The target is heroin esterase from Actinomycetes.

Target sequence: MIDRLRSLPGFHPDLRWTALLAPRRTVTPRSLRVLRTLTRAIRGRDPDVYVLEPGVAVRWFRPSSARADERTPALLWIHGGGYVFGRAAQDDALCRRFAEELGITVASVEYRLAPEHAYPVPVEDCDRIYEWLTRRPDVDTSRLAIGGASAGGGLAAALAFRIRGREIPTPAFQLLVYPMLDDRTDSGPRHTRMWDATSNRFGWESYLGAADRDEAVPARRDDLGDLPPAWIGVGSHDLFFAENRAYADRLSSAGVPCGFHIVDGAFHGFDSVASRTRVAQGFFDEQCAVLAGALGVRHSRGVFGDA

Starting binder sequence: MRRFRPTPDTSPAAVYRFIRENRHDVEALLAALDWAEDQDEEAVYLAAQFELAKIKDAHLAEEERRRERGGGGERER

Predicted structure:
């Protein structure tokens, strides 16, 4: 029996067929151009788009319940893709759900990609959009969160360090969804999918270039105090499991409250590739619950189709 | 593991033929899938995945029929 079949009992029941078919790695030097071509073809649905500079934009999701002049809480959302691929538009459905189910505005970041735009460019793009967000008249800047998935989670964590100590509104919360935090990770759980050590090395090397890694890499920082409270969610079969646990523990040891949520048997990106499963919906509901608490709003669960 | 496994020296054409000849054999198709990923052969990967997806769809349809036969009152609404 081959290893893929032998590994199936360890995966969450909802995810076993997906785990059987999913690649072990997403990006290689050869595959990057294809991935970028496919992700460039993704078309967004119905958000306002504000272009701040060439290659730097925000997709803007207002809740339909908000009056035009109402100051809502807001989430800055940063997409994943290993720093080297992806587009903000890939997360439009997710961002619309956050906005509608929580009654918050979501600012979804389009940032420039590595290796063409190495550190610090992607995190500076996020920072510029965050500053823009803090100046919006229809946003309650006392109730801001930052967050993202995978590399976007890493960028959110890095952004928190950049905001700390500045004369701008600070976020109330970090929503870190299986965040990519540690360039030193070279192994993980036995049966990972979607993101492996080879993909991780490629993404980090492309992003970091010649950067000072002790400054650029969140997990390498030793100054974790005074960061916003956080939540980290990760699957037990995710390459990032150990580094996410370690970061959560370090935040707590530094006096920063941090929830740590394990999805047993889930692999990296499971909630995107298997979005209609109960386990993926439960993961989204948990994110909504912690955001609702942090931003002082109610979660009004959306209704998936009655089929 | 004494069954054929594509090797790094196996051509993409030979792996396509292997997929066609084994389109109902889950272990063979998974071996082709792993080969394609290891060799960075995206088109071969998609071919093997396509055949596996057909097996998945057939399995899920059969599971639904079994649930309807054995499921009693919770299956309908």
């Amino acid at each position: 029996m081959i290893d893929r079949l032998r590994s199936l009992p360890g995966f969450h029941p909802d995810l076993r067929w997906t785990a059987l078919l999913a690649p072990r790695r997403t990006v290689t030097p050869r595959s990057l151009r294809v991935l970028r071509t496919l992700t460039r073809a993704i078309r967004g649905r119905d958000p306002d788009v504000y272009v701040l500079e060439p290659g730097v934009a925000v997709r803007w999701f207002r809740p339909s319940s908000a009056r035009a002049d109402e100051r809502t809480p807001a989430l800055l959302w940063i997409h994943g893709g290993g720093y080297v691929f992806g587009r903000a538009a890939q997360d439009d459905a997710l961002c619309r759900r956050f906005a509608e189910e929580l009654g918050i505005t979501v600012a979804s970041v389009e940032y420039r990609l590595a290796p063409e735009h190495a550190y610090p460019v992607p995190v500076e793009d996020c920072d510029r959009i965050y500053e823009w967000l803090t100046r919006r008249p229809d946003v309650d800047t006392s109730r801001l969160a930052i967050g993202g998935a995978s590399a976007g989670g890493g960028l959110a964590a890095a952004l928190a360090f950049r905001i700390r100590g500045r004369e701008i509104p600070t976020p109330a919360f970090q929503l870190l969804v299986y965040p990519m935090l540690d360039d030193r990770t070279d192994s993980g759980p036995r049966h990972t999918r979607m993101w492996d050590a080879t993909s991780n090395r490629f993404g980090w090397e492309s992003y970091l270039g010649a950067a000072d890694r002790d400054e650029a890499v969140p997990a390498r920082r030793d100054d974790l105090g005074d960061l916003p409270p956080a939540w980290i969610g990760v699957g037990s079969h995710d390459l990032f499991f150990a580094e996410n646990r370690a970061y959560a523990d370090r935040l707590s040891s530094a006096g920063v409250p941090c929830g740590f949520h394990i999805v047993d048997g889930a692999f990296h990106g499971f909630d995107s590739v298997a979005s209609r499963t109960r386990v993926a919906q439960g993961f989204f509901d948990e994110q909504c619950a912690v955001l609702a608490g942090a931003l002082g709003v109610r979660h009004s669960r959306g209704v998936f189709g009655d089929a | 593991m004494r069954r054929f496994r594509p090797t790094p020296d196996t051509s993409p054409a030979a792996v396509y033929r292997f997929i066609r000849e084994n389109r109902h054999d889950v272990e063979a198709l998974l071996a082709a899938l792993d080969w394609a990923e290891d060799q960075d052969e995206e088109a071969v990967y998609l071919a093997a995945q396509f055949e596996l997806a057909k097996i998945k769809d057939a399995h899920l349809a059969e599971e639904e029929r079994r649930r309807e036969r054995g499921g009693g009152g919770e299956r309908e609404r």

All structures and binding outcomes here are computed predictions, not measurements.

## Trial 1: p.Glu27Val

Glu27, in the binder's second helix, rests against target Leu5. If the binder undergoes p.Glu27Val, its complex with the target is predicted to form about as readily. Val27 only grazes target Ile2 and Leu5, while binder Gln49 gains contact with target Leu21. The acid at position 27 seems to contribute little. The starting design remains the template.

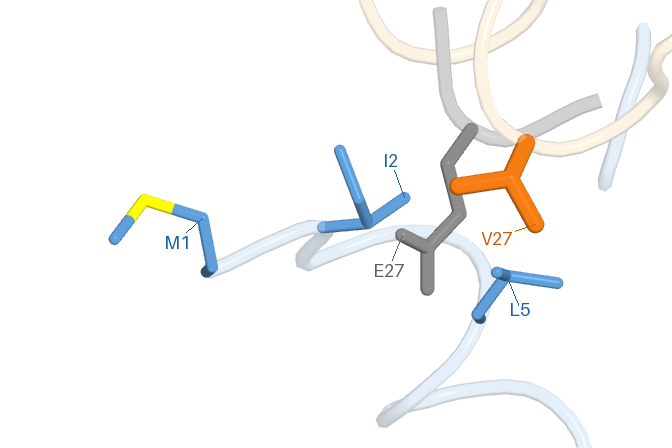
The change p.Glu27Val near target Met1, Ile2 and Leu5, with the old side chain gray, the new one orange and target residues blue. Each close-up shows one of several predicted models, with close polar atoms joined by dashes; the description keeps to bonds found in a majority of the models.

## Trial 2: p.Asp34Lys/p.Glu37Asp

Binder Asp34 and Glu37, in helix 2, both form salt bridges with target Arg4 and Arg24. Glu37 also hydrogen-bonds to the target backbone at Arg24 and Arg25. The predicted call on p.Asp34Lys/p.Glu37Asp: it greatly reduces binding. The variant cannot be placed reliably on the target. Lysine probably repels the arginines, and the shorter aspartate may fall short of the backbone, though these effects are not separated. Neither change is kept.

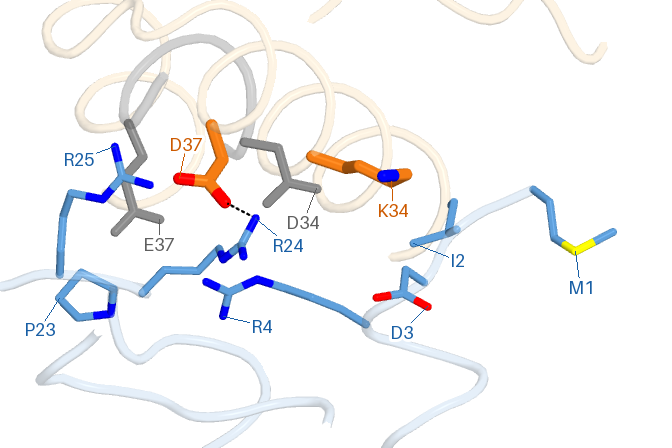
The changes p.Asp34Lys/p.Glu37Asp, with target residues including Arg4, Pro23, Arg24 and Arg25.

## Trial 3: p.Glu37His/p.Asp40Glu

Besides its polar contacts, binder Glu37 lies against target Pro23 and Arg24. Asp40, in the following binder loop, hydrogen-bonds to target Thr28 and forms a salt bridge with target Arg30. Relative to the template, predicted affinity is lowered. The binding arrangement is too uncertain to assign new contacts. Histidine lacks the negative charge that suits the target's arginines, a plausible cause, but the longer acid at 40 cannot be judged separately here. The template stands.

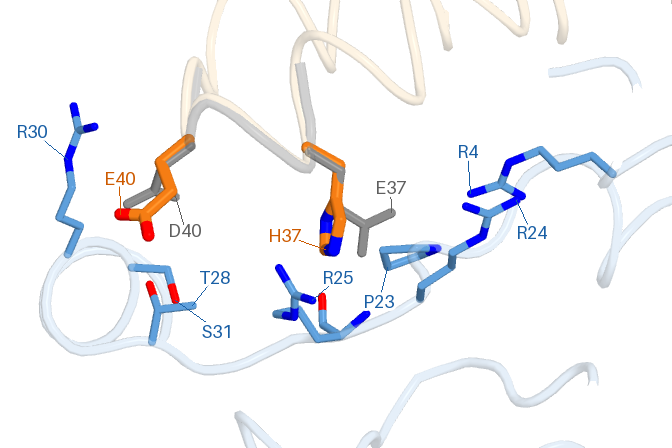
The changes p.Glu37His/p.Asp40Glu beside target Arg4, Arg24, Thr28 and Arg30.

## Trial 4: p.Met1Leu/p.Lys56Tyr

Binder Met1 has no lasting contact with the target, while Lys56, in binder helix 3, lies against target Trp17. When p.Met1Leu/p.Lys56Tyr is modelled, the complex is destabilized. No dependable placement emerges. Position 56 is the likelier cause because it sits at the interface, where a flexible, positive side chain may suit the tryptophan ring better than a bulky aromatic one. Both changes are dropped.

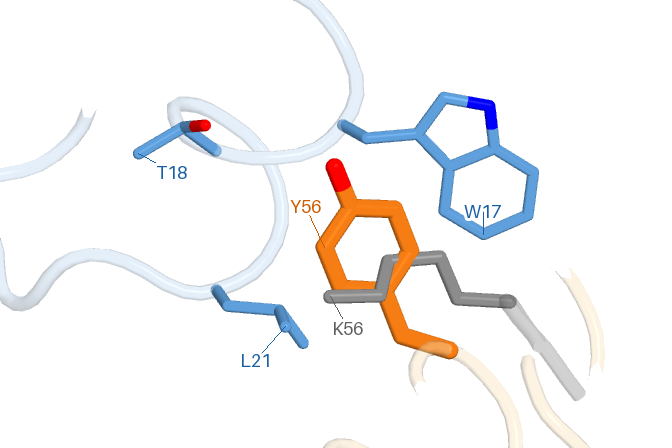
The change p.Lys56Tyr with target Trp17, Thr18 and Leu21.

## Trial 5: p.Asp34Gln/p.Glu37Leu

The binder acids paired with target Arg4 and Arg24 become an amide and a hydrocarbon. In terms of predicted binding, p.Asp34Gln/p.Glu37Leu is a large step backward from the template. The complex has no trustworthy geometry. Since no positive charge is introduced, losing the acids appears damaging even without added repulsion. The template keeps both.

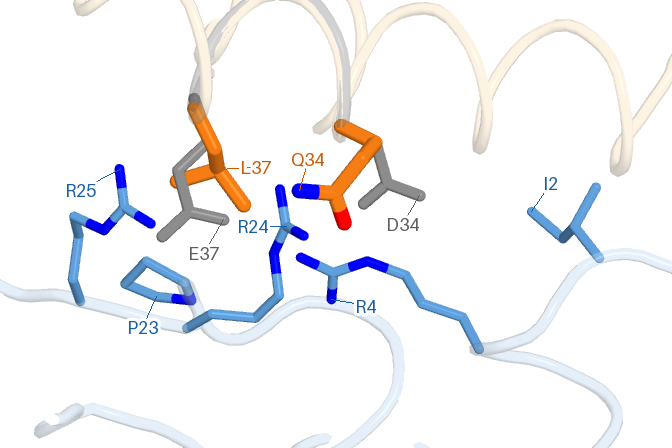
The p.Asp34Gln/p.Glu37Leu variant laid onto the template's pose, near target Arg4, Pro23, Arg24 and Arg25.

## Trial 6: p.Glu27Leu

Binder Glu27, which contacts target Leu5, becomes a hydrophobic residue of similar size. Applied to the template, p.Glu27Leu is predicted to be roughly binding-neutral. Leu27 keeps the same contact. Together with the valine result, this suggests a tolerant position where added hydrophobicity earns little. Glu27 stays.

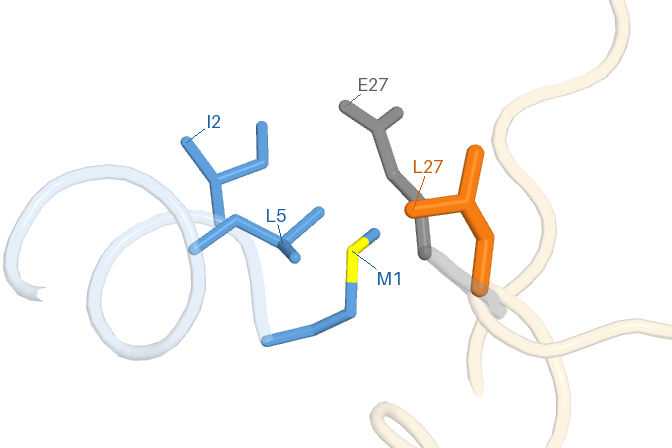
The change p.Glu27Leu with target Met1, Ile2 and Leu5.

## Trial 7: p.Tyr45Phe

Tyr45, in binder helix 3, sits against target Pro23 and hydrogen-bonds to the backbone of target Leu21. If the binder undergoes p.Tyr45Phe, the complex is expected to form more readily. Phe45 loses the hydrogen bond but retains the proline contact, and binder Gln49 now nestles against target Leu21. The ring is apparently what matters, and the hydroxyl's bond may not repay the cost of removing it from water. This variant becomes the template.

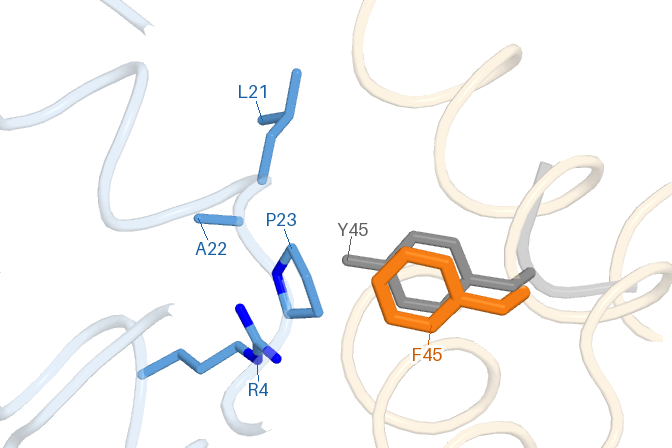
The change p.Tyr45Phe with target Arg4, Leu21, Ala22 and Pro23.

## Trial 8: p.Glu37Val/p.Asp40Glu

In the new template, binder Glu37 bridges target Arg4 and Arg24 and runs along the target loop from Pro23 to Arg25. Binder Asp40 engages target Thr28 and Arg30. The predicted call on p.Glu37Val/p.Asp40Glu: it sharply reduces binding. New contacts cannot be read with confidence. Short, nonpolar valine can reproduce neither glutamate's salt bridges nor its side-chain hydrogen bonds, which is the likely problem. The pair is set aside.

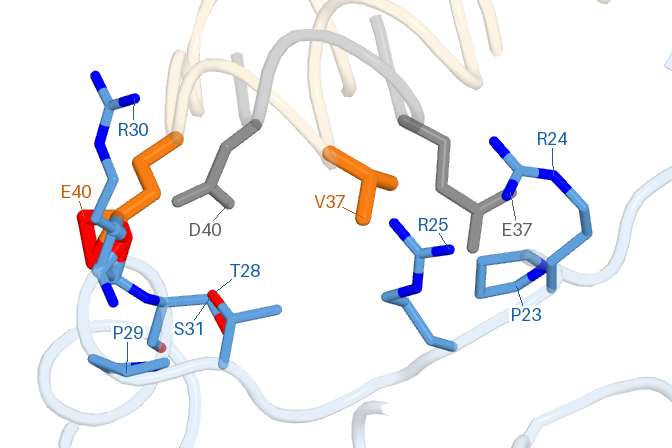
The changes p.Glu37Val/p.Asp40Glu near target Pro23, Arg24, Arg25, Thr28 and Arg30.

## Trial 9: p.Leu33Val/p.Lys56Leu

Leu33, in binder helix 2, leans on target Arg4, and binder Lys56 on target Trp17. With p.Leu33Val/p.Lys56Leu, computed affinity falls far below the template's. The binder's position is unresolved. Valine has less reach than leucine and is less suited to a helix, while leucine at 56 removes a positive charge beside the tryptophan. Either could contribute, and neither is carried forward.

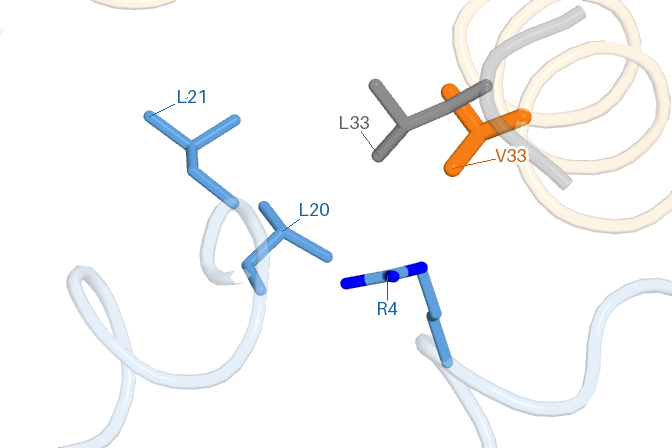
The change p.Leu33Val with target Arg4, Leu20 and Leu21.

## Trial 10: p.Ala53Thr/p.Lys56Leu

In binder helix 3, Ala53 just brushes target Leu21, and Lys56 meets target Trp17. When p.Ala53Thr/p.Lys56Leu is modelled, the complex is destabilized. Both new residues keep those contacts. Elsewhere, binder Asp34 gains packing with target Arg4, but binder Glu37 and Gln49 lose theirs with target Arg25 and Leu21, respectively. The missing charge may matter, or branched threonine may shift how the helix sits. The template is unchanged.

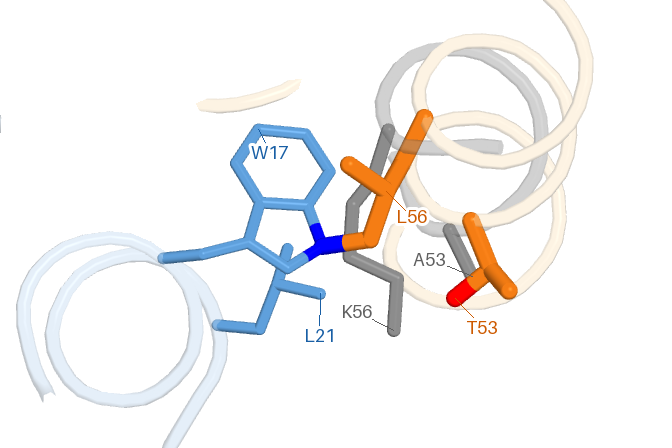
The changes p.Ala53Thr/p.Lys56Leu with target Trp17 and Leu21.

## Trial 11: p.Glu37Gln/p.Leu52Trp

Binder Glu37 pairs with target Arg4 and Arg24, while Leu52, in binder helix 3, touches target Leu21. For predicted binding, p.Glu37Gln/p.Leu52Trp is a major step backward. No reliable bound arrangement is found. Glutamine preserves glutamate's shape without its charge, which fits a need for an acid at 37. However, the large tryptophan could also crowd target Leu21. Both changes are discarded.

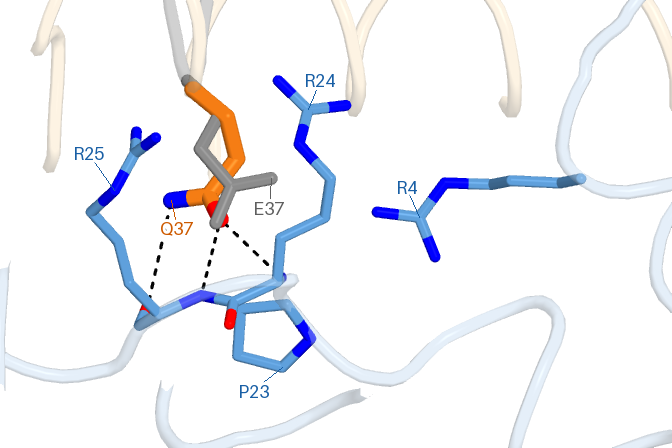
The change p.Glu37Gln with target Arg4, Pro23, Arg24 and Arg25.

## Trial 12: p.Asp40Pro/p.Glu42Lys

Binder Asp40 hydrogen-bonds to target Thr28 and pairs with target Arg30. Glu42, early in binder helix 3, has no consistent target partner. Applied to the template, p.Asp40Pro/p.Glu42Lys is predicted to disfavor binding. Pro40 still touches target Arg30 but makes neither polar interaction, and Lys42 skims target Ser31. Binder Asp38 switches its salt bridge from target Arg24 to Arg25. Lost polar contacts and extra positive charge near an arginine-rich surface may both hurt. Neither change is retained.

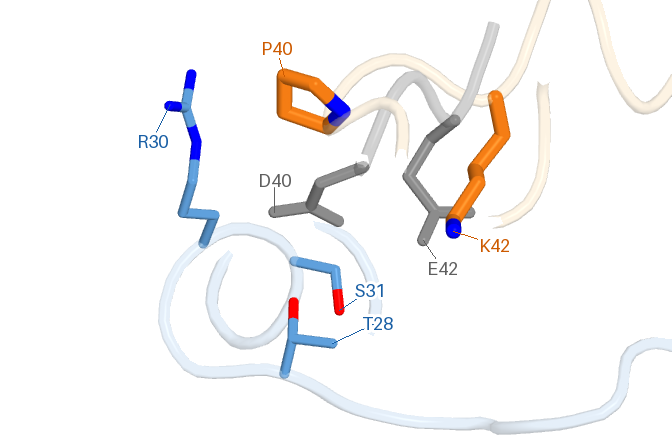
The changes p.Asp40Pro/p.Glu42Lys with target Thr28, Arg30 and Ser31.

## Trial 13: p.Val26Leu/p.Asp40Glu

Val26, in binder helix 2, scarcely reaches target Leu5, and binder Asp40 holds target Thr28 and Arg30. If the binder undergoes p.Val26Leu/p.Asp40Glu, the complex is predicted to form more readily. Leu26 makes fuller contact with target Leu5. Glu40 keeps the hydrogen bond to target Thr28 and lies against Arg30, though without the salt bridge.

Leucine's longer reach may explain the gain, but neither change is tested alone. Glu40 is at least tolerated here, which points to position 37 as the cause of the losses in trials 3 and 8. Both changes enter the template.

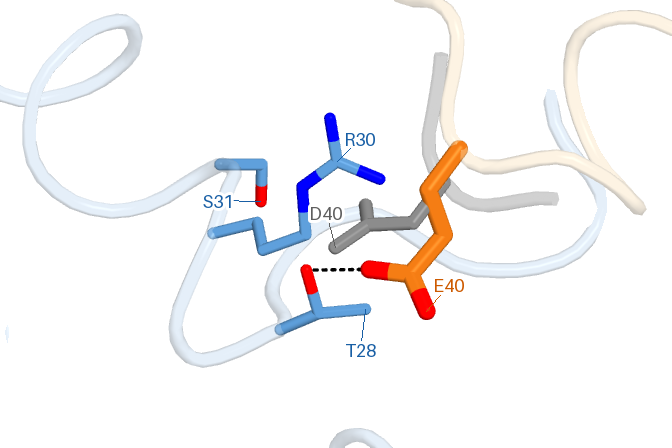
The change p.Asp40Glu with target Thr28, Arg30 and Ser31.

## Trial 14: p.Glu42Phe/p.Lys56Arg

In this template, binder Glu42 contacts target Val34, and binder Lys56 remains against target Trp17. With p.Glu42Phe/p.Lys56Arg, predicted affinity is raised. Phe42 covers target Ser31 and Val34, while Arg56 keeps the tryptophan contact. A phenyl ring plausibly suits valine better than an acid does, and arginine offers a flat, positive group to the tryptophan ring. The share due to each is unknown. Both are kept.

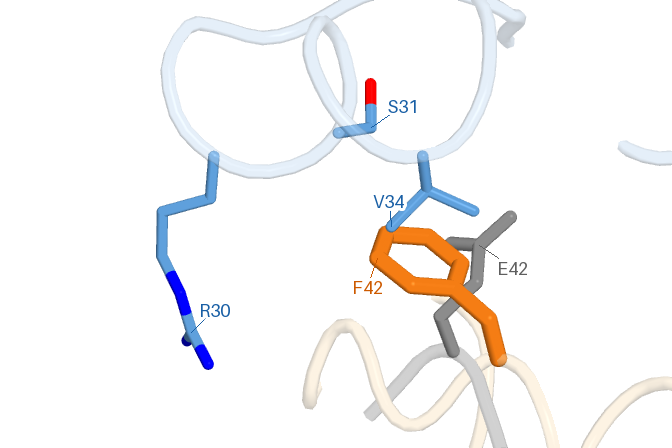
The change p.Glu42Phe with target Arg30, Ser31 and Val34.

## Resulting design

The best design overall carries p.Val26Leu/p.Asp40Glu/p.Glu42Phe/p.Tyr45Phe/p.Lys56Arg. Its predicted binding is far better than the starting design's, and its interface is modelled with confidence.

Final binder sequence: MRRFRPTPDTSPAAVYRFIRENRHDLEALLAALDWAEDQEEFAVFLAAQFELAKIRDAHLAEEERRRERGGGGERER

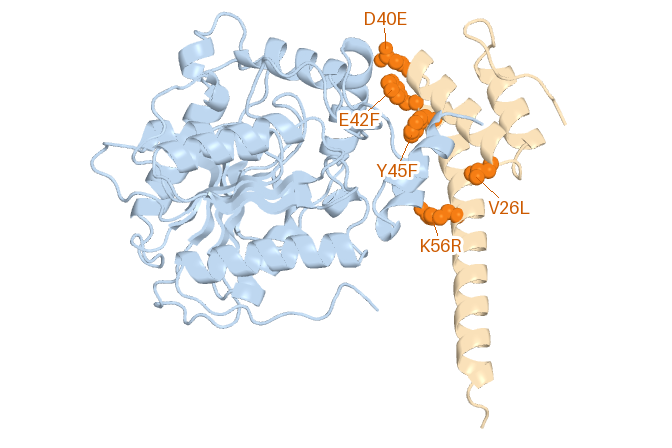
The whole final complex, with the target pale blue, the binder pale orange and side chains that differ from the start as orange spheres.

## What the target wants

The predictions favor an acidic face on binder helix 2, with Asp34 and Glu37 meeting target Arg4 and Arg24, supported by binder Asp38. Every variant replacing Glu37 fares worse, although each has a second change. At binder position 40, either acid can hydrogen-bond to target Thr28.

Around this charged center, the predictions favor nonpolar binder residues: Phe45 at target Pro23, Phe42 at target Ser31 and Val34, and Leu30, Leu33 and Leu52 along the target surface that includes Ile2, Leu5, Leu20 and Leu21. Binder Leu26 accompanies a gain, though its contact is not evident in the final complex. Target Trp17 appears to prefer a long, positive side chain at binder position 56, alongside binder His59. Of the retained changes, only Phe45 is shown to help on its own. Binder position 27 accepts glutamate, valine or leucine about equally.

The predictions argue against neutralizing or reversing the central acids, or putting leucine or tyrosine at binder position 56. Binder Val33, Pro40, Lys42, Trp52 and Thr53 also warrant caution, though each is seen only as half of an unfavorable pair.